Engineer: The target is a ricin B lectin domain-containing protein from Sclerotiniaceae.

Target sequence: MIAPLSSIDPLTDGKYHLVSRLSEGETTSFLGVVDGKVAITADTSTVWHFAYQSDRGSYRIWHDGTNNVLDSTQTPYNYAAVCQCHDANWQQWAARLQIDGTRPRDDHRRLAGFTLAPLNFPRNVLSVAGSGNGSLVNVLPAIAHGEEIHPTQLWFALPV

Starting minibinder sequence: DLENIIEGYKDVAKWAEKRGKKVKIFVVGDVKEKDLKKVKKAFPDNEVTVIPESEIDKEKEKIAVNLPEEVAPVYIVLGPKDN

Predicted structure:
Amino acid sequence: MIAPLSSIDPLTDGKYHLVSRLSEGETTSFLGVVDGKVAITADTSTVWHFAYQSDRGSYRIWHDGTNNVLDSTQTPYNYAAVCQCHDANWQQWAARLQIDGTRPRDDHRRLAGFTLAPLNFPRNVLSVAGSGNGSLVNVLPAIAHGEEIHPTQLWFALPV
Amino acid sequence: DLENIIEGYKDVAKWAEKRGKKVKIFVVGDVKEKDLKKVKKAFPDNEVTVIPESEIDKEKEKIAVNLPEEVAPVYIVLGPKDN
């Protein structure tokens, strides 16, 4: 079910693959953990468990099967990592519904995407730092125009 | 892989320019001169500014205050990271 265009959180708690809007044609680009680093990969082995934290209005995002969570890091612009869970804001992610204005108006996927903003830099969003598989990710200001956001900053959740 | 990073941000810059934005490039980190030269060569028509690692915390304030709405900042993070 596609969430409304309001600021309502777009995900039910659960397990997901995270898909980058950079996915095109035959190649799907997932957020994964590759050689201990958070990176874009075609490999489907990484599962992210979104756990809503009602007291903060944000998600803790577990690397499923581990004691590590997605961590935006404390320093602006640093690459995201998986780190042992703690309570600081840089492991808390606001998921915000984002219109994908590049899709036709009747395409249900137009309203299915979201940005991920860490609470320590809430005006920044999770971003692919490169062109595809192998790229790291960091948190950067949104690159947006009207209802469009650059595909490096737009994510989709595929239920596991 | 610097070449993959540059390729990705060239696509970001083209995307923004197509939509009427003027792209300003910020290279973030204590960047080797040879890598900075590669970035400048890849973005010959754009202003390229270096944000040294020691200035990263201050730059979010400066950028928020000083850039016009029609400017799209593109941040290319290079140099060592400790995650």

Analyst: Every structure and binding effect here comes from computation rather than measurement.

Engineer: The starting design is our reference. How does R19W, in the binder's first helix, fare?

Analyst: It is predicted to be severely damaging. Binder R19 lies against target H145 and forms a salt bridge with target E148. Tryptophan is bulky and cannot supply that positive charge, which may be the problem, but the variant has no reliable placement on the target to inspect.

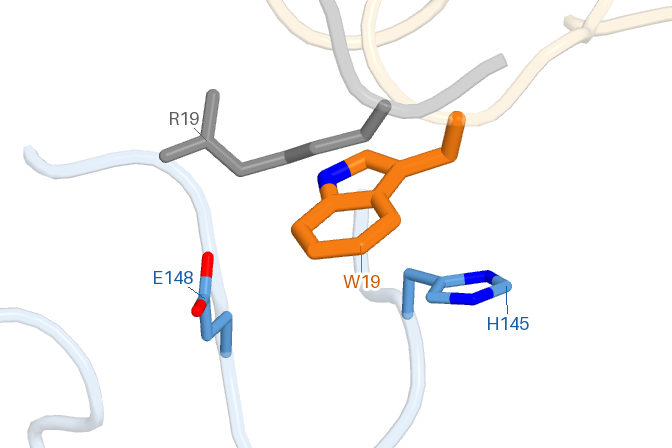
Binder swap R19W beside target H145 and E148, with the old side chain gray, the new one orange and target residues blue. The close-ups each come from a single predicted structure, whose polar contacts are dashed; some don't hold up in repeat predictions, and the text doesn't count them.

Engineer: What about A16L, in the same helix?

Analyst: It comes out far ahead in the prediction and becomes the reference. Alanine makes no lasting contact, whereas leucine reaches target I143, and the binder's neighbouring W15 gains contact with target H145. The longer side chain probably helps by burying more of the nonpolar surface around I143.

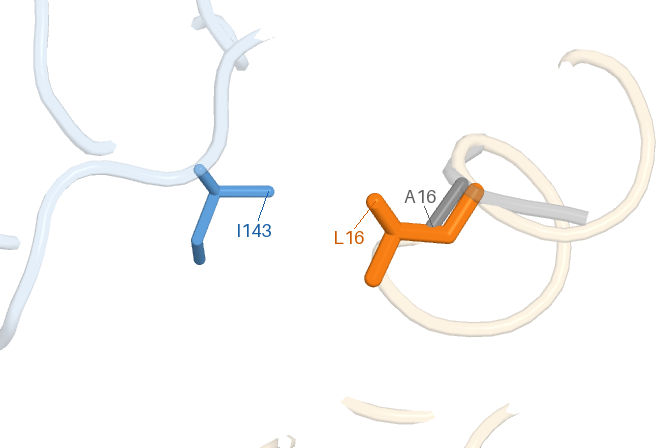
Binder swap A16L with target I143.

Engineer: What happens with G8Q and R19N together, both in the first helix?

Analyst: The pair is predicted to destabilize the complex greatly, and no dependable binding arrangement emerges. Binder G8 just grazes target G130 and S131, so glutamine may crowd that loop, while asparagine at 19 lacks the charge to pair with target E148. Either swap could be responsible.

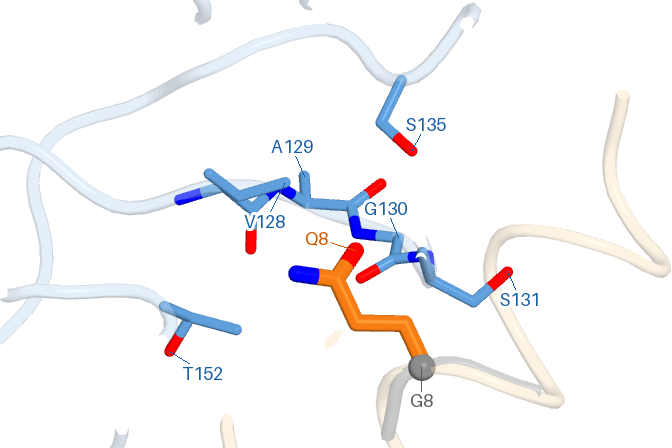
Binder swap G8Q near target G130 and S131, with the variant laid onto the earlier design's pose.

Engineer: And K60I, in the binder's third helix?

Analyst: That swap is predicted to be advantageous, and it joins A16L in the reference. Lysine rests against target P76 and F121, while isoleucine meets target Y77. A branched hydrocarbon plausibly suits that aromatic ring. There are losses too: binder V28 and Y75 part from target Y77, and binder I56 from target P76, so the contacts only partly explain the gain.

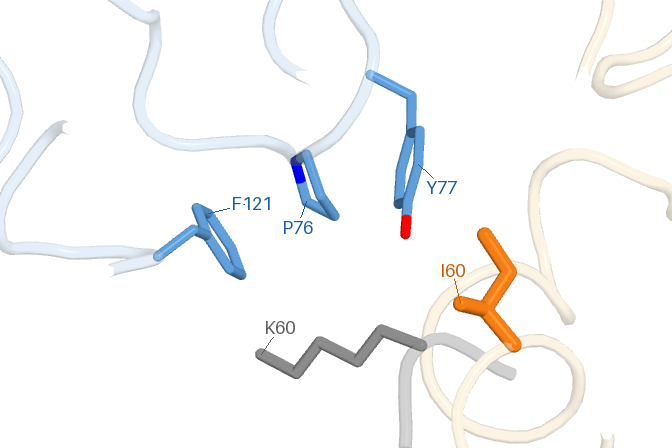
Binder swap K60I with target P76, Y77 and F121.

Engineer: How about W15Y in the first helix with I56V in the third?

Analyst: This trial falls far behind in the prediction. Binder W15 spreads across target I143, A144, H145, E148, I149 and H150. In the variant the binder shifts, and tyrosine instead meets target K37 and L136 and hydrogen-bonds to the backbone of G134. Binder position 56 touches target Y77 either way. Losing the broad tryptophan ring seems the likelier cause, though the swaps are not separated.

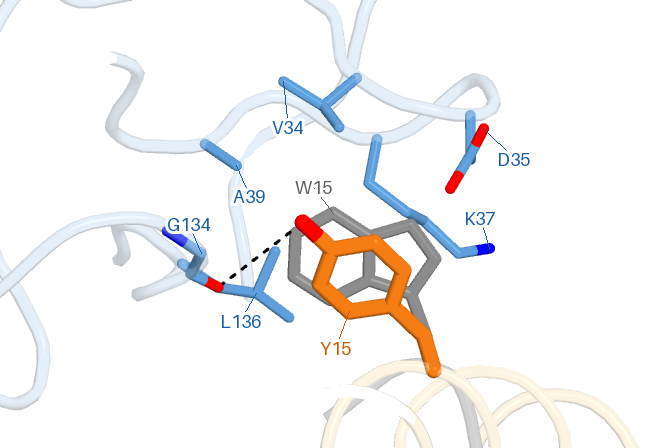
Binder swap W15Y near target K37, G134 and L136, with the old binder laid onto the new pose.

Engineer: What does E53R do in the third helix?

Analyst: It is predicted to be tolerated, with no real change, so the reference stands. Glutamate has no steady partner, and arginine reaches out to hydrogen-bond with target N78. A surface hydrogen bond competes with water, which may be why this one adds little.

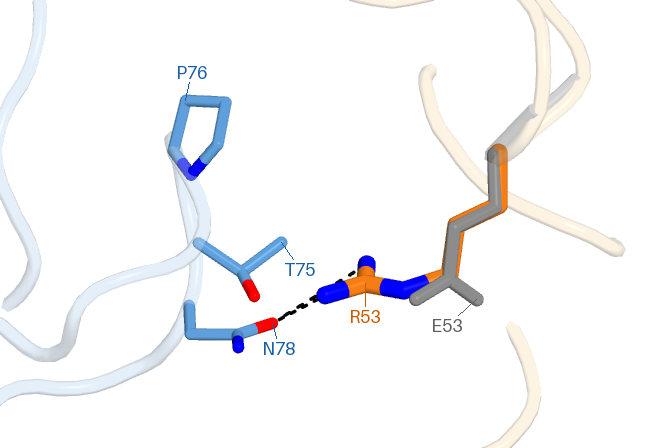
Binder swap E53R with target T75, P76 and N78.

Engineer: Take N4K and E7T, early in the first helix.

Analyst: Together they are predicted to be very damaging. Binder N4 hydrogen-bonds with target S131 and S135, including the backbone of S131, and binder E7 leans on S131. Neither replacement keeps a steady contact, and the binder sits differently. This end of the helix may act as a polar anchor, but the trial cannot divide the blame.

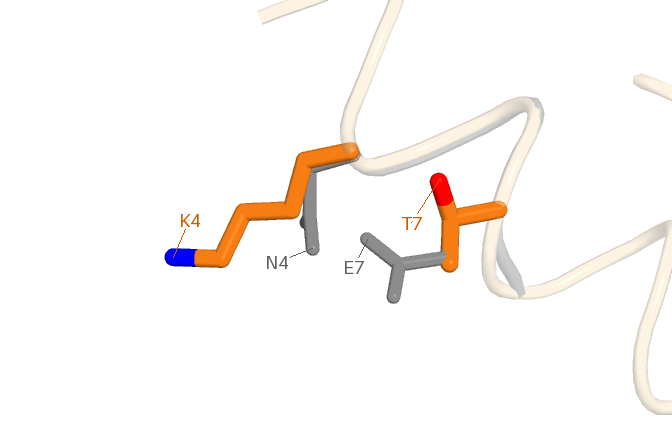
Binder swaps N4K and E7T, with the old binder laid onto the new pose.

Engineer: How does R19Q compare with the reference?

Analyst: The prediction puts it far behind. Arginine's contacts with target H145 and E148 disappear, and glutamine ends up against target G134 in a different binding arrangement. Glutamine is polar but neutral, which suggests that hydrogen-bonding ability cannot replace arginine's charge and reach.

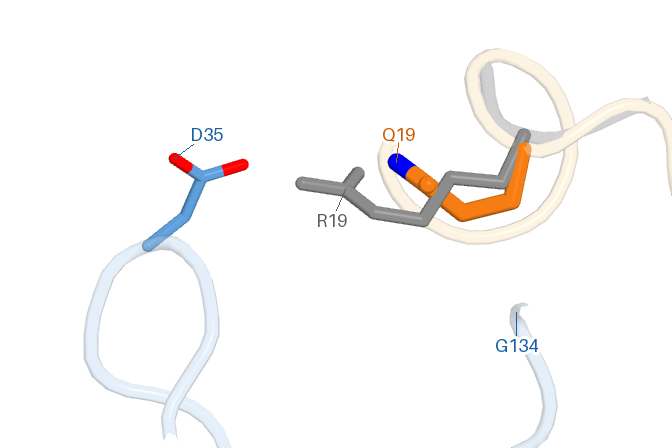
Binder swap R19Q near target D35 and G134, with the old binder laid onto the new pose.

Engineer: And G8Y by itself, in the first helix?

Analyst: It is predicted to destabilize the complex markedly. Where glycine only skims the target, tyrosine presses against target G130 and T152. Binder V28, I56 and D57 also gain contacts with target Y77, P76 and F121, respectively. However, binder N4 loses its hydrogen bonds to target S131 and S135. The ring probably wedges the helix away from that loop, costing more than the added contacts return.

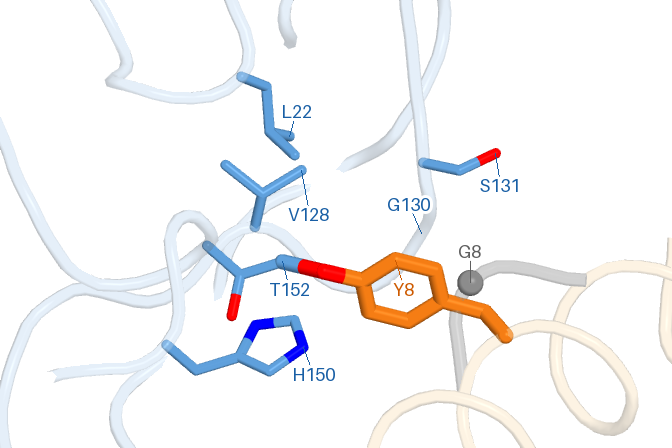
Binder swap G8Y with target G130, S131 and T152 among the surrounding residues.

Engineer: What is the result for R19L?

Analyst: Leucine there is predicted to be highly damaging. It still touches target H145, but the salt bridge to target E148 is gone, and binder W15 loses its own contact with H145. Nonpolar contact alone appears insufficient. Like the tryptophan and glutamine results, this points to the charge pair.

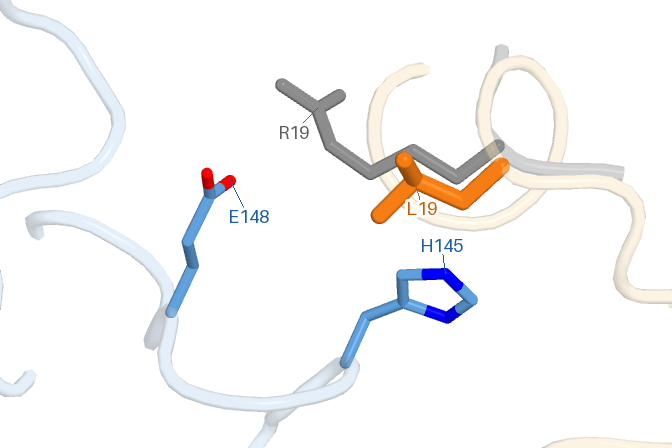
Binder swap R19L with target H145 and E148.

Engineer: Suppose G8N is combined with V77A, in the binder's third strand.

Analyst: That combination comes out behind in the prediction. The binder adopts another orientation, with position 8 leaving target G130 and S131 to brush target N78. Binder V77 contacts target Y77, and the alanine touches both P76 and Y77 of the target. A side chain at 8 may again disturb the close approach of the helix, although trimming the valine could also contribute.

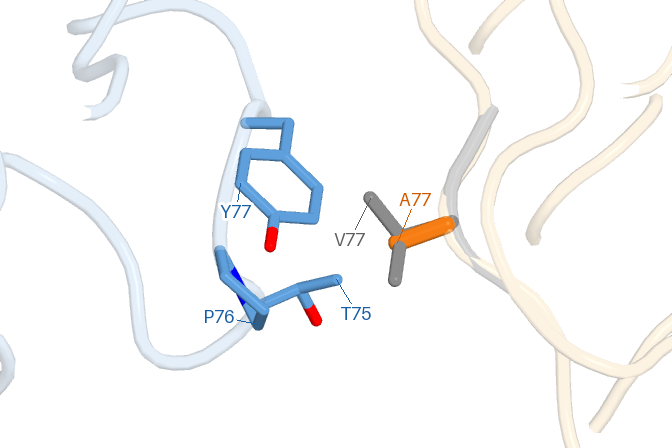
Binder swap V77A near target T75, P76 and Y77, with the old binder laid onto the new pose.

Engineer: What about N4T alone, in the first helix?

Analyst: A large destabilization of the complex is predicted. Threonine keeps none of asparagine's hydrogen bonds to target S131 and S135. The binder shifts and its E7 leaves target S131, although its V28 picks up target Y77. Threonine is polar too, but its short, branched side chain probably cannot reproduce the geometry of an amide that both donates and accepts hydrogen bonds.

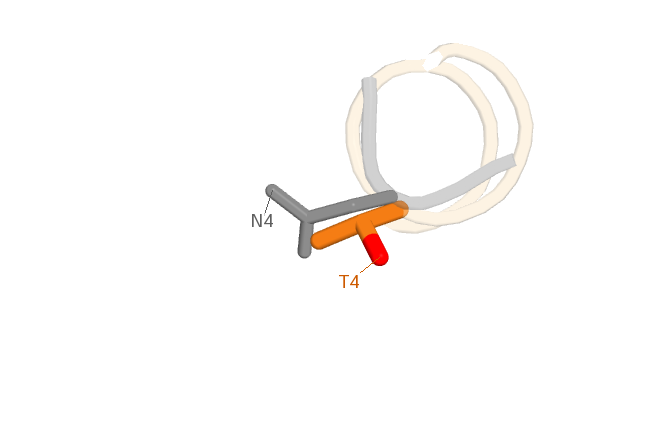
Binder swap N4T, with the old binder laid onto the new pose.

Engineer: How do Y9R in the first helix and N83Q at the binder's tail fare?

Analyst: They come out about level in the prediction and are not carried forward. Binder Y9 lies against target A129 and L140, whereas arginine hydrogen-bonds to the target backbone at V128 and A129. Binder N4 loses its bond to target S135, and position 83 has no steady partner before or after. The new polar contacts may roughly offset what is lost.

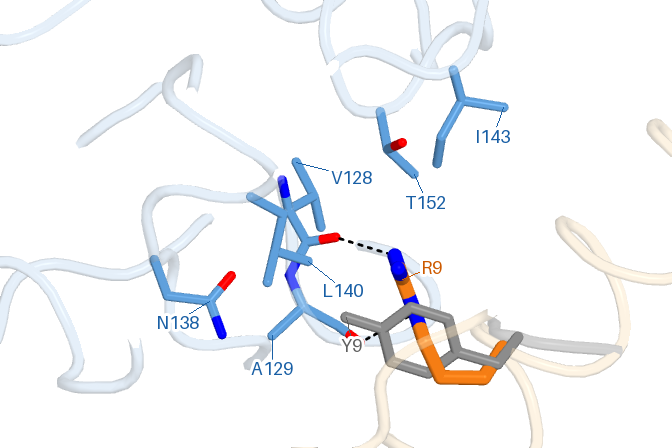
Binder swap Y9R with nearby target residues including V128, A129 and L140.

Engineer: And D82L, in that same tail loop?

Analyst: It is predicted to be tolerated, without a gain, so the reference keeps aspartate. That residue has no stable contact, while leucine settles against target Y79, and binder Y75 regains target Y77. The contacts do not explain why these additions bring no benefit.

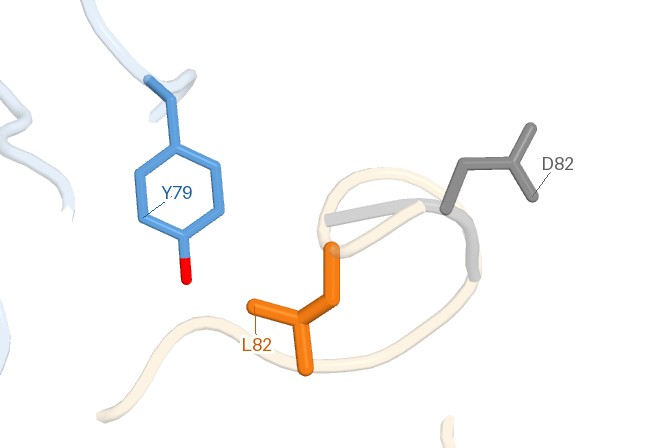
Binder swap D82L with target Y79.

Engineer: What follows from W15T with R19G, a turn apart in the first helix?

Analyst: The variant lands far behind in the prediction and has no trustworthy position on the target. Threonine cannot cover the target loop from I143 to H150 as tryptophan does. Glycine offers nothing to target E148 and also tends to loosen helices. Both swaps plausibly hurt, in unknown proportions.

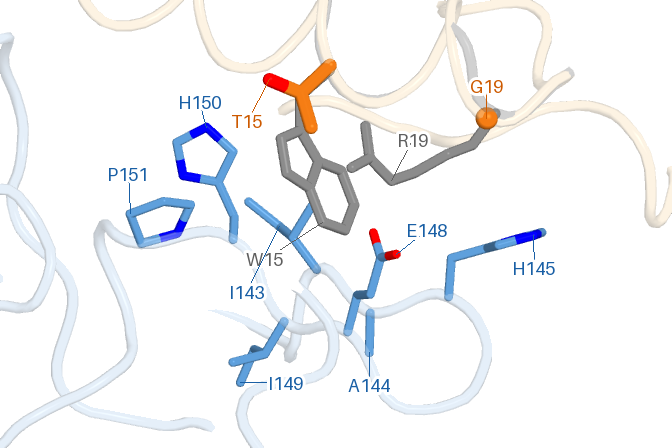
Binder swaps W15T and R19G near target I143, H145, E148 and H150, with the variant laid onto the earlier design's pose.

Engineer: How about D35A, in the second helix, together with E53R?

Analyst: The pair is predicted to stabilize the complex, and both swaps enter the reference. Binder position 35 has no steady target contact as either residue, while R53 again gains a hydrogen bond to target N78. Binder D82 now touches and hydrogen-bonds with target Y79, though binder K81 comes near the like-charged target K37. Since E53R alone makes little difference, D35A or the combination seems to matter. Alanine may favor the helix, but the contacts do not establish that.

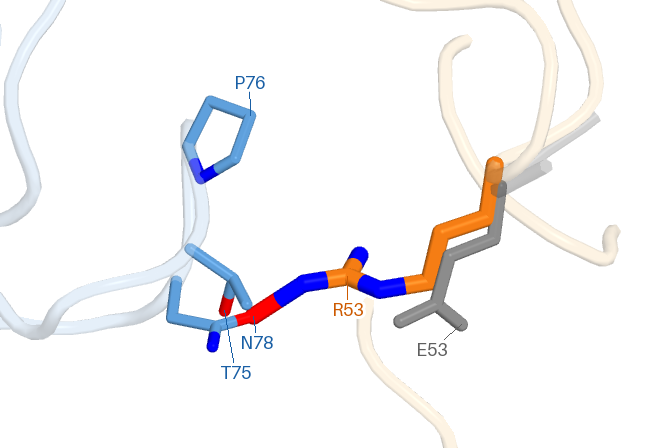
Binder swap E53R beside target T75, P76 and N78.

Engineer: What does D11A do in the first helix?

Analyst: It is predicted to be tolerated, with essentially no effect, and the reference is unchanged. Aspartate and alanine both make only glancing contact with target H150, so the carboxylate probably contributes little.

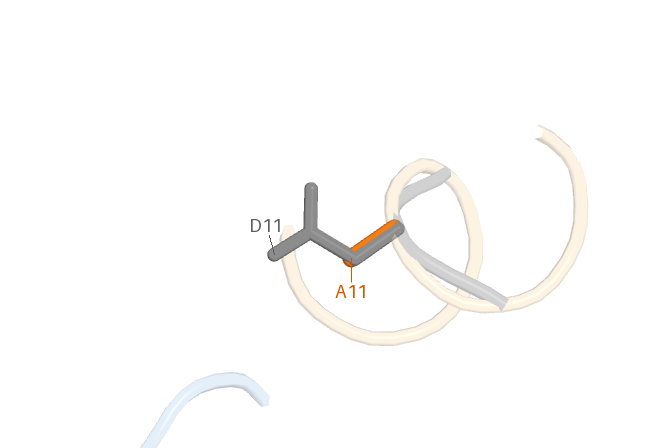
Binder swap D11A in close-up.

Engineer: Which design ranks highest overall?

Analyst: The one carrying A16L, D35A, E53R and K60I. It comes out far ahead of the start in the prediction, and its interface is modelled with confidence.

Its sequence is: DLENIIEGYKDVAKWLEKRGKKVKIFVVGDVKEKALKKVKKAFPDNEVTVIPRSEIDKEIEKIAVNLPEEVAPVYIVLGPKDN

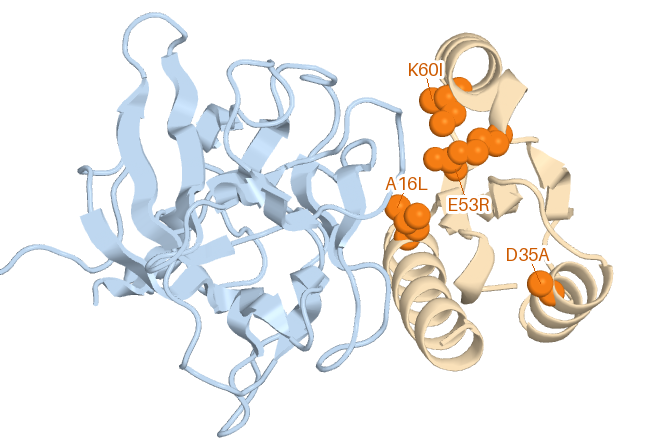
The whole final complex, with the target pale blue, the binder pale orange and side chains that differ from the start as orange spheres.

Engineer: What does this target want from a binder?

Analyst: The predictions favor a first helix held at both ends. At one end, the amide of binder N4 bonds with target S131 and S135, and glycine at 8 leaves room for that loop. At the other, the broad ring of binder W15 covers the loop from target I143 to H150, nonpolar binder V12 and L16 meet target I143, and positively charged binder R19 pairs with target E148.

They also favor branched nonpolar side chains, binder I56, I60 and V77, around target Y77. Nearby, binder R53 and D82 hydrogen-bond with target N78 and Y79, although R53 shows a predicted benefit only alongside A35. Binder positions 9, 11, 82 and 83 accept the swaps tried.

The changes to avoid, by these predictions, are neutral residues at 19, replacement of N4, bulk at 8 and probably a smaller side chain at 15. Extra contacts elsewhere do not appear to make up for disturbing those positions.